The target was a PF08974 domain protein from Bacillota, possibly a single domain of it: MKIDFDNKQMDLLNKIGFPFSLSEDLSDDDILLIDEKVSEYFQLNGIDNDRVNDIGFLCESIIDCIS

The starting binder was an antibody Fv: VH: EVQLVQSGAEVKKPGESLKISCKGSGYRFTLYYIAWVRQMPGKGLEWMGMIFPDTSDTRYSPSFQGQVTISADKSITTAYLQWSSLKASDTAMYYCARDRRLFRAGLEYWGQGTLVTVSS VL: DIVMTQTPLSSPVTLGQPASISCRSSQSVEYSSSHIRLSWLQQRPGQPPRLLIYKASTRASGVPDRFSGSGAGTDFTLKISRVEAEDVGVYYCMQYFELPFTFGGGTKVEIK

Backbone model:
Amino acid sequence: MKIDFDNKQMDLLNKIGFPFSLSEDLSDDDILLIDEKVSEYFQLNGIDNDRVNDIGFLCESIIDCIS
Amino acid sequence: EVQLVQSGAEVKKPGESLKISCKGSGYRFTLYYIAWVRQMPGKGLEWMGMIFPDTSDTRYSPSFQGQVTISADKSITTAYLQWSSLKASDTAMYYCARDRRLFRAGLEYWGQGTLVTVSS
Amino acid sequence: DIVMTQTPLSSPVTLGQPASISCRSSQSVEYSSSHIRLSWLQQRPGQPPRLLIYKASTRASGVPDRFSGSGAGTDFTLKISRVEAEDVGVYYCMQYFELPFTFGGGTKVEIK
């Protein structure tokens, strides 16, 4: 599966870091790892004052792309 | 298939402790918040709180903060709701529910419920 | 906490006729028109709740298309285009915009 992440999504994914190229075909295992790490990032960084913040929305948008 | 299977009905007396369970299966347990929802007899739904099992990050409704403990054991894919000292006003149906993803849809999958009856 | 107010409390409907349920929030439950944090749940007699609609208008998997949601900001509507016997139950709106998540008081749909 090849996914065209936008610039903001790509910046976040690069900040998280993955052992594979985000711009090439992604295996099912690659997708699962993105899902896991972005979900964890959301939990740690995506909620301020009991609400989803801009980082959280970015995480949600990435999960939408890989769904 | 996604399933949330809750422990059986409980009949307790005021002052007793209780821990009820919600076992998740058919999905990656650690990637989803598990919420607890109370429904008092003949009443509506009340969100009690939730837990992210991977990190144990736990969030409570102010109405339930300090009244219950939400926990999870990811090795057996189970979430818990517990009271140290039950009150008669704790008599209710308790549901566990899984969020769709993050804060995306609210509560998509529901357990069958655990009826807790607290009476003298 | 965001207060969710549903009307009506009870909606008796003739079989095959439409039903409409209103939900109002005490403050906006959207970040933008694509980020509305409002869902609708169905609870049939003796059953746990079931998700029908999320993001105000998106049907959950397996939900018939006779159920539709609409609205924005603070005012939301659930419609059942042709009520069937299996639609009897209590319907709840829920906001997931901010913690704690909160529910409306419920609307009972019944066949008259």

The site combined acidic helical residues (Asp35, Glu36, Glu40, Glu60, Asp64), polar Ser39 and Gln43, hydrophobic Phe42, Phe57 and Ile63, and a loop bearing Ile47, Asp50, Arg51 and Val52. Binder residues are marked HC (heavy chain) or LC (light chain) and numbered sequentially along each chain; unmarked residues are the target's. All structures and outcomes came from computational prediction, not experiment.

## Step 1: HC 31 and 32

HC Leu31→Ile and HC Tyr32→Arg were made together in CDR-H1. The leucine had rested against Glu36, while the tyrosine had no steady contact. Predicted binding improved over the start, and this became the running best. The isoleucine touched Asp35, Glu36 and Ser39, and the arginine formed a salt bridge with Asp35 and a hydrogen bond to Ser39. HC Arg101 switched from Asp35 to Asp64. Broader packing and fuller charge pairing may both have helped.

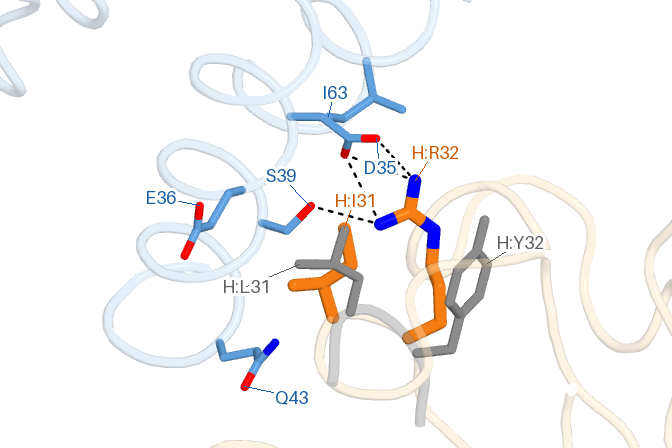
HC Leu31→Ile and HC Tyr32→Arg near Asp35, Glu36 and Ser39, with old side chains gray, new ones orange and target residues blue. Here and below, any dashes link polar atoms that lie close in one sampled model; the text follows the consensus of the predictions, so the two can differ.

## Step 2: HC 102

HC Leu102→Gly changed a CDR-H3 residue nestled among Ser39, Phe42, Cys59, Glu60 and Ile63. The variant was predicted to bind more weakly and was set aside. Glycine only grazed Phe42. Removing the side chain probably left this partly hydrophobic surface uncovered, and may have loosened the loop.

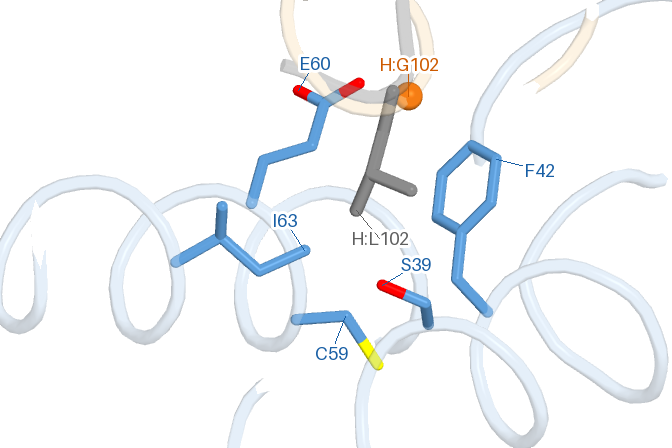
HC Leu102→Gly with Ser39, Phe42, Cys59, Glu60 and Ile63.

## Step 3: HC 30 and 103

HC Thr30→Asp accompanied HC Phe103→Ile. The threonine had brushed Gln43; the phenylalanine had packed against Phe42, Ile47 and Val52, its backbone hydrogen-bonded to Glu60. The pair was computed to be unfavorable and was dropped. The pose shifted, the aspartate made no steady contact, and the isoleucine retained only Phe42. The smaller, branched side chain likely could not span the patch the ring had covered.

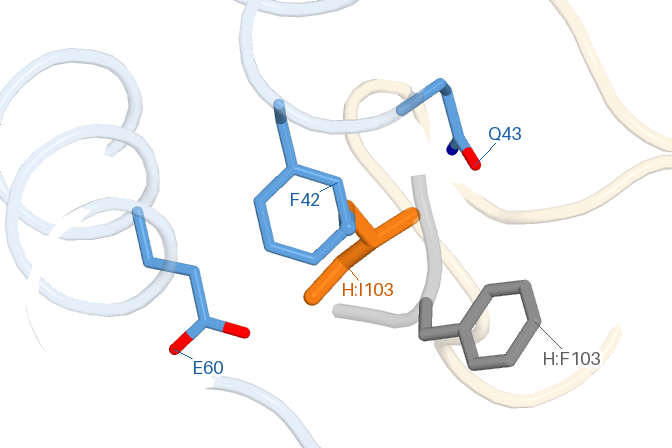
HC Phe103→Ile with Phe42, Gln43 and Glu60, the old binder overlaid on the new pose.

## Step 4: LC 35 and 98

The edits were LC His35→Tyr and LC Glu98→Gln. The histidine had touched Phe57, and the glutamate had formed a salt bridge with Arg51. Together they were expected to reduce affinity, so neither was kept. Tyrosine held Phe57 and added a hydrogen bond to Asp64. Glutamine still lay against Arg51 but could not pair with its charge, a plausible source of the loss.

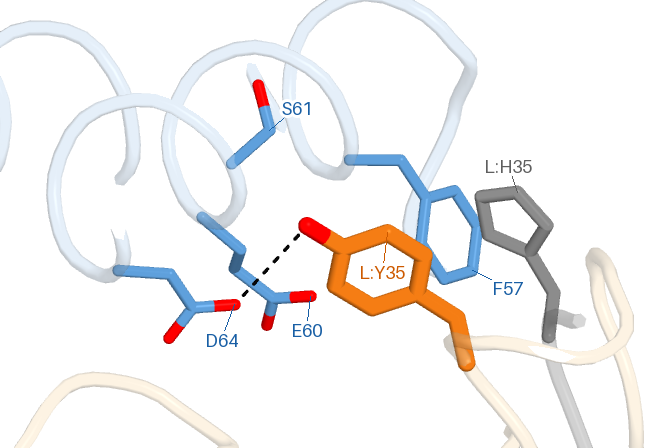
LC His35→Tyr with Phe57, Glu60 and Asp64.

## Step 5: LC 97 and 98

LC Phe97→Asp and LC Glu98→Trp replaced CDR-L3 neighbors that both lay against Arg51, the glutamate also pairing with its charge. Predicted binding was essentially unchanged, and the running best stayed. Aspartate took over the salt bridge while tryptophan packed against Arg51. The acid and the aromatic ring had apparently traded roles.

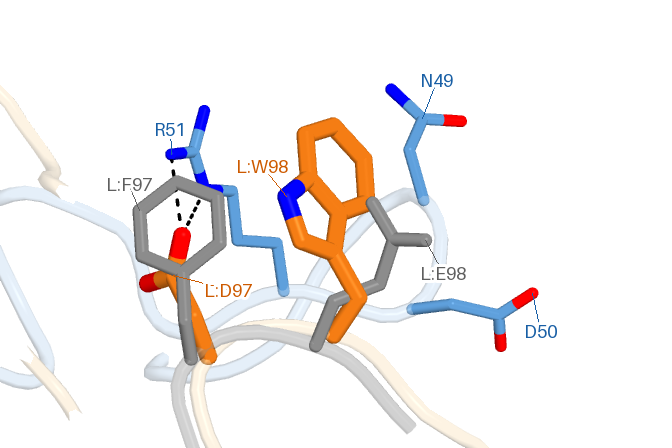
LC Phe97→Asp and LC Glu98→Trp with Asn49, Asp50 and Arg51.

## Step 6: HC 103 and LC 34

HC Phe103→Ser altered the ring covering Phe42, Ile47 and Val52, and LC Ser34→Glu a residue with no steady contact. Predicted binding was reduced, and both were discarded. The new serine merely brushed Glu60, the glutamate found no partner, and HC Arg104 lost its salt bridge to Asp64. Lost hydrophobic packing was the likeliest cause, though adding negative charge against an acidic target may have contributed.

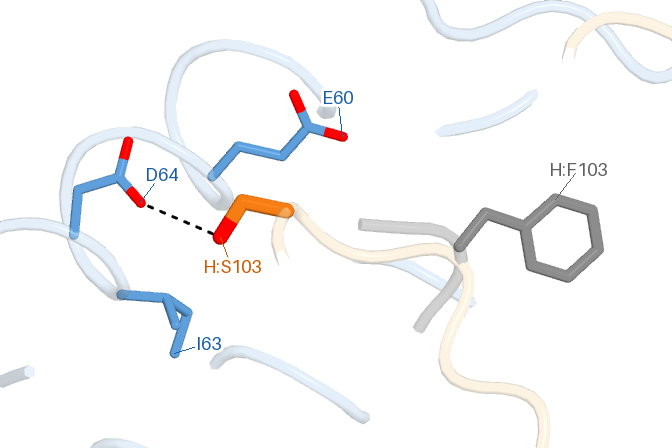
HC Phe103→Ser with Glu60, Ile63 and Asp64, the old binder overlaid on the new pose.

## Step 7: HC 59 and 102

HC Arg59→Ser was paired with HC Leu102→Phe. The arginine had bridged to Asp50, and the leucine had touched Ser39, Phe42, Cys59, Glu60 and Ile63. This design was predicted to bind more weakly and was not kept. Serine made no steady contact, phenylalanine missed Cys59 and Glu60, and the next two loop residues lost their backbone hydrogen bonds to Glu60. The ring may have fitted poorly, but the missing salt bridge could also have mattered.

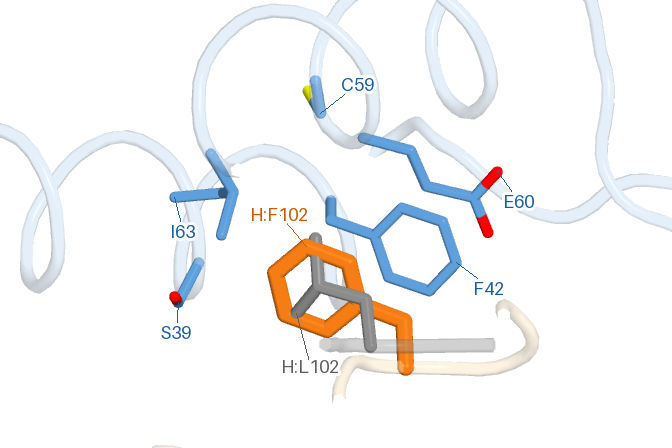
HC Leu102→Phe among Ser39, Phe42, Cys59, Glu60 and Ile63.

## Step 8: HC 102 and LC 99

HC Leu102→Val changed the same leucine beside Phe42, while LC Leu99→Gly changed one that met Asp50 through packing and a backbone-to-backbone hydrogen bond. The combination was computed to be strongly unfavorable and was rejected. No reliable pose emerged, so new contacts could not be read. Trimming two packing side chains at once may have removed too much support.

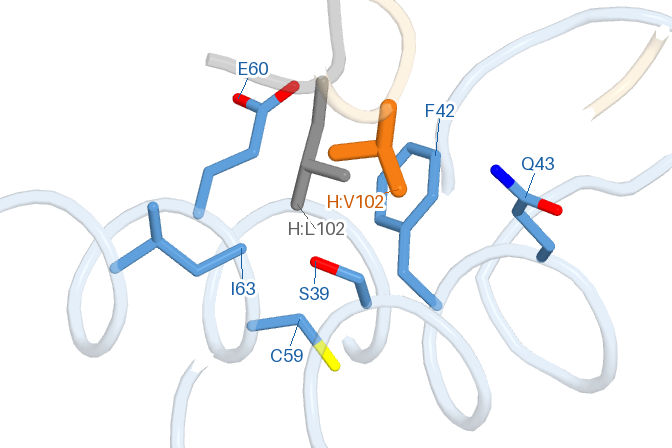
HC Leu102→Val with Ser39, Phe42, Glu60 and Ile63.

## Step 9: LC 31

LC Tyr31→Val replaced a CDR-L1 residue that touched Phe57 and hydrogen-bonded to the Val52 backbone. Predicted binding stayed about the same, and the edit was not carried forward. Valine kept the Phe57 contact without the hydrogen bond, suggesting that this bond contributed little.

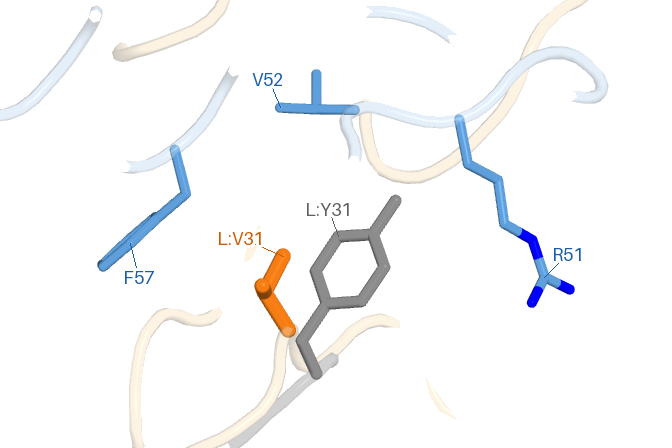
LC Tyr31→Val with Arg51, Val52 and Phe57.

## Step 10: HC 55 and LC 99

HC Thr55→Asn came with LC Leu99→Lys. The threonine had hydrogen-bonded to Gln43, and the leucine had held Asp50 by packing and a backbone bond. The edits were expected to reduce affinity and were dropped. Asparagine lost Gln43, and lysine exchanged the leucine's contacts for a salt bridge with Asp50. That charge pair seemingly did not repay the losses, which included CDR-H3 backbone bonds to Glu60.

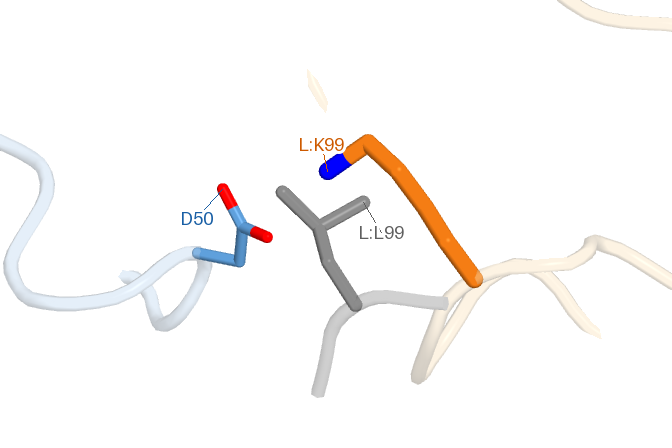
LC Leu99→Lys beside Asp50.

## Step 11: HC 104

HC Arg104→Ala changed a residue that lay against Glu60 and Asp64, with a backbone hydrogen bond to the former and a salt bridge to the latter. The edit was computed to be roughly neutral, leaving the running best in place. In a shifted pose, alanine touched Phe42, HC Arg100 paired with Asp35, and HC Arg101 met Ser39 and Phe42. These gains may have offset the contacts lost here and in CDR-H1.

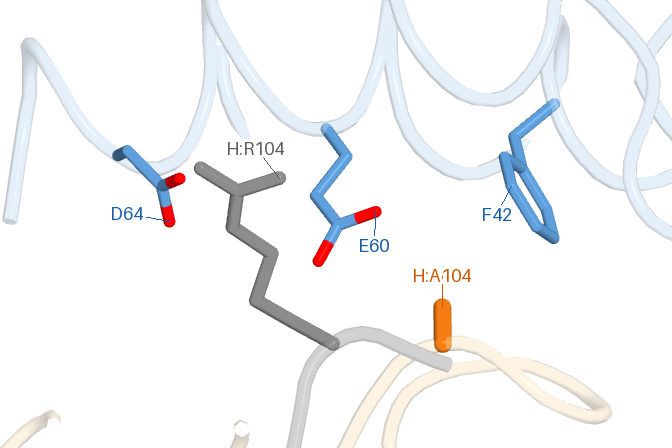
HC Arg104→Ala with Phe42, Glu60 and Asp64.

## Step 12: HC 54

HC Asp54→Ser replaced a CDR-H2 residue that grazed Gln43 and, in the starting design, had sat near Glu40. The variant was predicted to bind more tightly and became the running best. Serine hydrogen-bonded to Glu40, HC Phe52 gained packing against Ser39 and Glu40, and HC Tyr33 reached Phe42. Replacing a repelling carboxylate with a hydroxyl probably let this region settle against the helix, although HC Arg59 and HC Leu102 gave up some contacts.

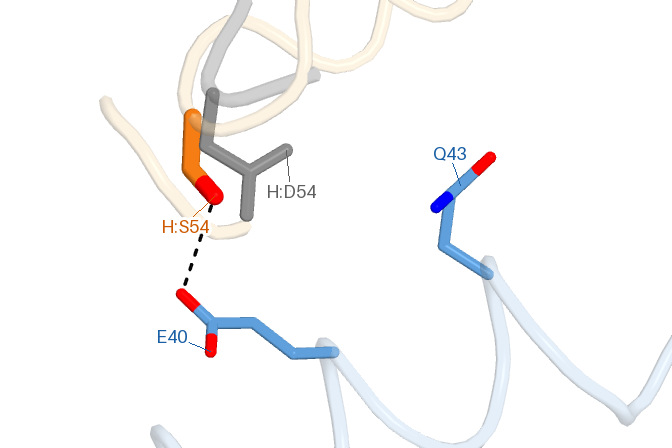
HC Asp54→Ser with Glu40 and Gln43.

## Step 13: HC 55 and 104

HC Thr55→Asp was combined with HC Arg104→Phe. The threonine had touched and hydrogen-bonded to Gln43; the arginine by now bridged to both Glu60 and Asp64. The pair was expected to enhance affinity, and both edits entered the running best. Aspartate kept the Gln43 bond, HC Tyr33 added another, and phenylalanine lay against Asp64. The arginine's salt bridges thus appeared dispensable. Fuller hydrogen bonding around Gln43 may have helped, but neither edit could be credited alone.

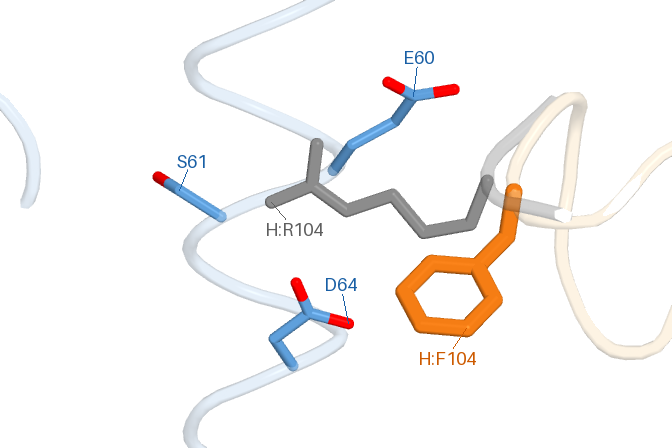
HC Arg104→Phe with Glu60, Ser61 and Asp64.

## Step 14: HC 105

HC Ala105→Gly altered a CDR-H3 residue with no steady target contact. Predicted binding was reduced, so alanine stayed. Glycine made no steady contact either, while HC Arg101 lost Ile63 and HC Arg28 gained Leu32. The contacts did not clearly explain the result; a more flexible loop was one possibility.

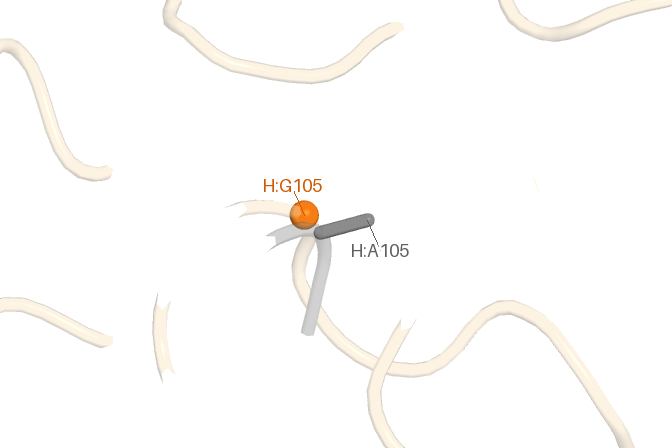
HC Ala105→Gly, with no target residue near enough to draw.

## Step 15: LC 37 and 97

LC Arg37→Ala and LC Phe97→Leu were applied together. The arginine had paired with Glu60, and the phenylalanine had rested on Arg51. The result was computed to be unfavorable and was set aside. Leucine still touched Arg51, but alanine made no steady contact, and HC Phe103 lost its backbone bond to Glu60. Depriving that acid of its partners was the likelier cost.

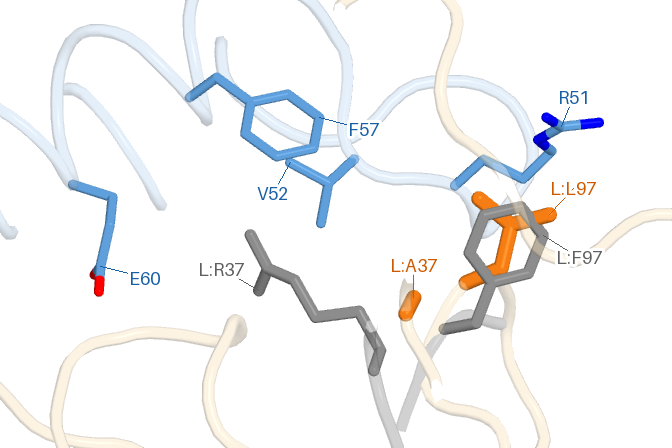
LC Arg37→Ala and LC Phe97→Leu with Arg51, Val52, Phe57 and Glu60.

## Step 16: HC 28 and 103

HC Arg28→Asn changed the salt-bridge partner of Glu36, and HC Phe103→Asn the ring against Phe42, Ile47 and Val52. The design was predicted to bind far more weakly and was discarded. The pose moved: HC Asn28 hydrogen-bonded to Glu36, HC Asn103 only skimmed Val52 and Glu60, and HC Ser54 lost Glu40. A small polar amide was probably a poor match for the hydrophobic patch, with the lost charge pair perhaps adding to the cost.

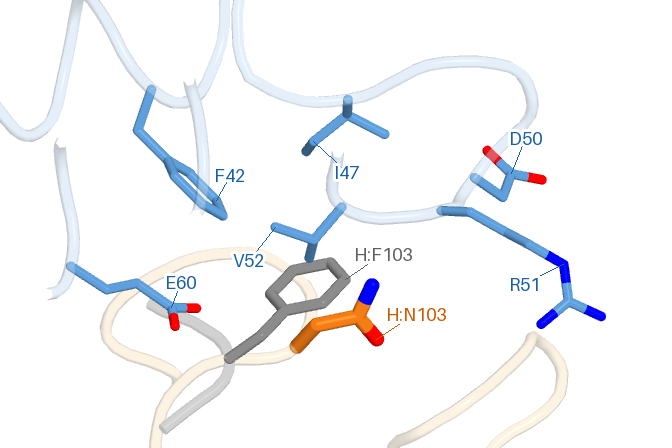
HC Phe103→Asn with Phe42, Ile47, Val52 and Glu60.

## Step 17: HC 31 and 57

HC Ile31→Arg accompanied HC Asp57→Tyr. The isoleucine had contacted Asp35, Glu36 and Ser39, and the aspartate had touched and hydrogen-bonded to Gln43. Predicted binding was sharply reduced, and neither was kept. Arginine touched only Glu36, forming no salt bridge despite the nearby acids. Tyrosine lay against Gln43 without a hydrogen bond, and HC Tyr33 lost its own bond there. Poorer packing and a disrupted polar network may both have contributed.

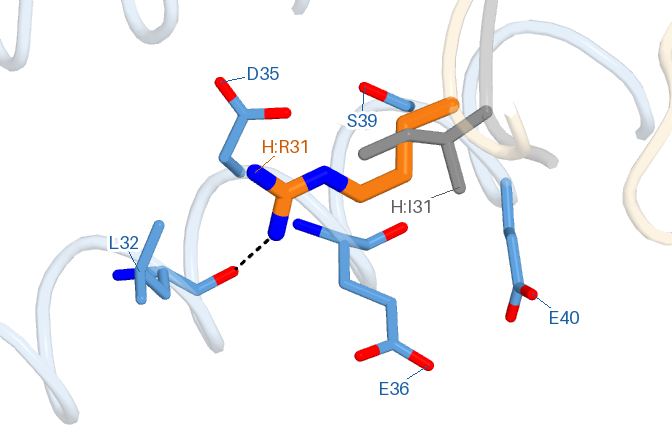
HC Ile31→Arg with Asp35, Glu36, Ser39 and Glu40.

## Step 18: HC 104 and LC 99

HC Phe104→Leu and LC Leu99→His replaced residues lying against Asp64 and Asp50, respectively. They were expected to reduce affinity and were not adopted. The new leucine touched Glu60 instead of Asp64, while histidine preserved both the packing and the backbone bond with Asp50. These modest contact changes left the cause unclear.

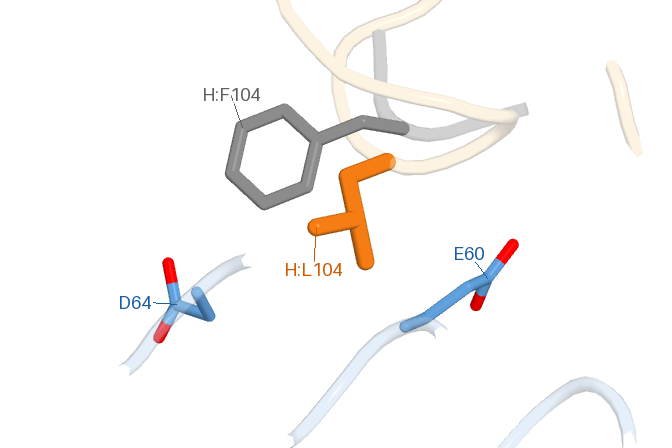
HC Phe104→Leu with Glu60 and Asp64.

## The overall best

The design from step 13 was the overall best, predicted to bind far more tightly than the start. It carried HC Leu31→Ile, HC Tyr32→Arg, HC Asp54→Ser, HC Thr55→Asp and HC Arg104→Phe.

Its sequence was: VH: EVQLVQSGAEVKKPGESLKISCKGSGYRFTIRYIAWVRQMPGKGLEWMGMIFPSDSDTRYSPSFQGQVTISADKSITTAYLQWSSLKASDTAMYYCARDRRLFFAGLEYWGQGTLVTVSS VL: DIVMTQTPLSSPVTLGQPASISCRSSQSVEYSSSHIRLSWLQQRPGQPPRLLIYKASTRASGVPDRFSGSGAGTDFTLKISRVEAEDVGVYYCMQYFELPFTFGGGTKVEIK

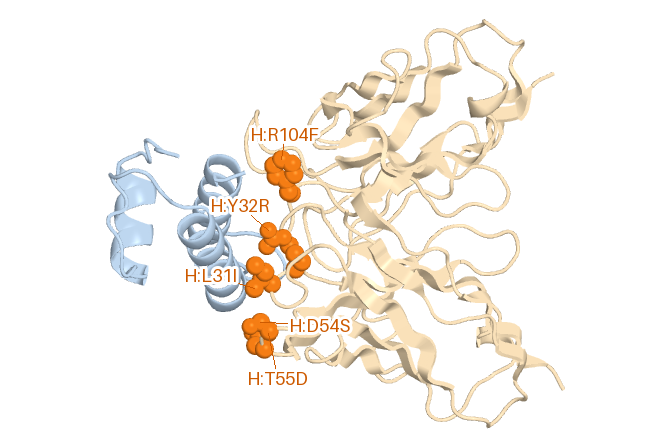
The final complex, with the target pale blue, the binder pale orange and side chains that differ from the start as orange spheres.

## What this target wants

The predictions favored a hydrophobic center in CDR-H3, with HC Leu102 against Ser39, Phe42 and Glu60, and HC Phe103 across Phe42, Ile47 and Val52. Every design replacing either fared worse, even with another hydrophobic residue, although only HC Leu102→Gly was tested alone.

Around that center, they favored arginines placed to pair with particular acids: HC Arg28 with Glu36, HC Arg32 with Asp35, and LC Arg37 with Glu60. They also favored compact packing from HC Ile31, a small neutral hydrogen-bond donor at HC 54 facing Glu40, and polar partners for Gln43 at HC 33, 55 and 57. In CDR-L3, the preferred arrangement set an acid and an aromatic ring against Arg51, in either order tried, and LC Leu99 against Asp50. Most of these preferences rested on paired edits.

LC 31 tolerated valine, and HC 104 needed no positive charge, holding phenylalanine in the best design. The predictions argued against an acid at HC 54, glycine at HC 102 or 105, and trading established packing for positive charge simply because the target is acidic.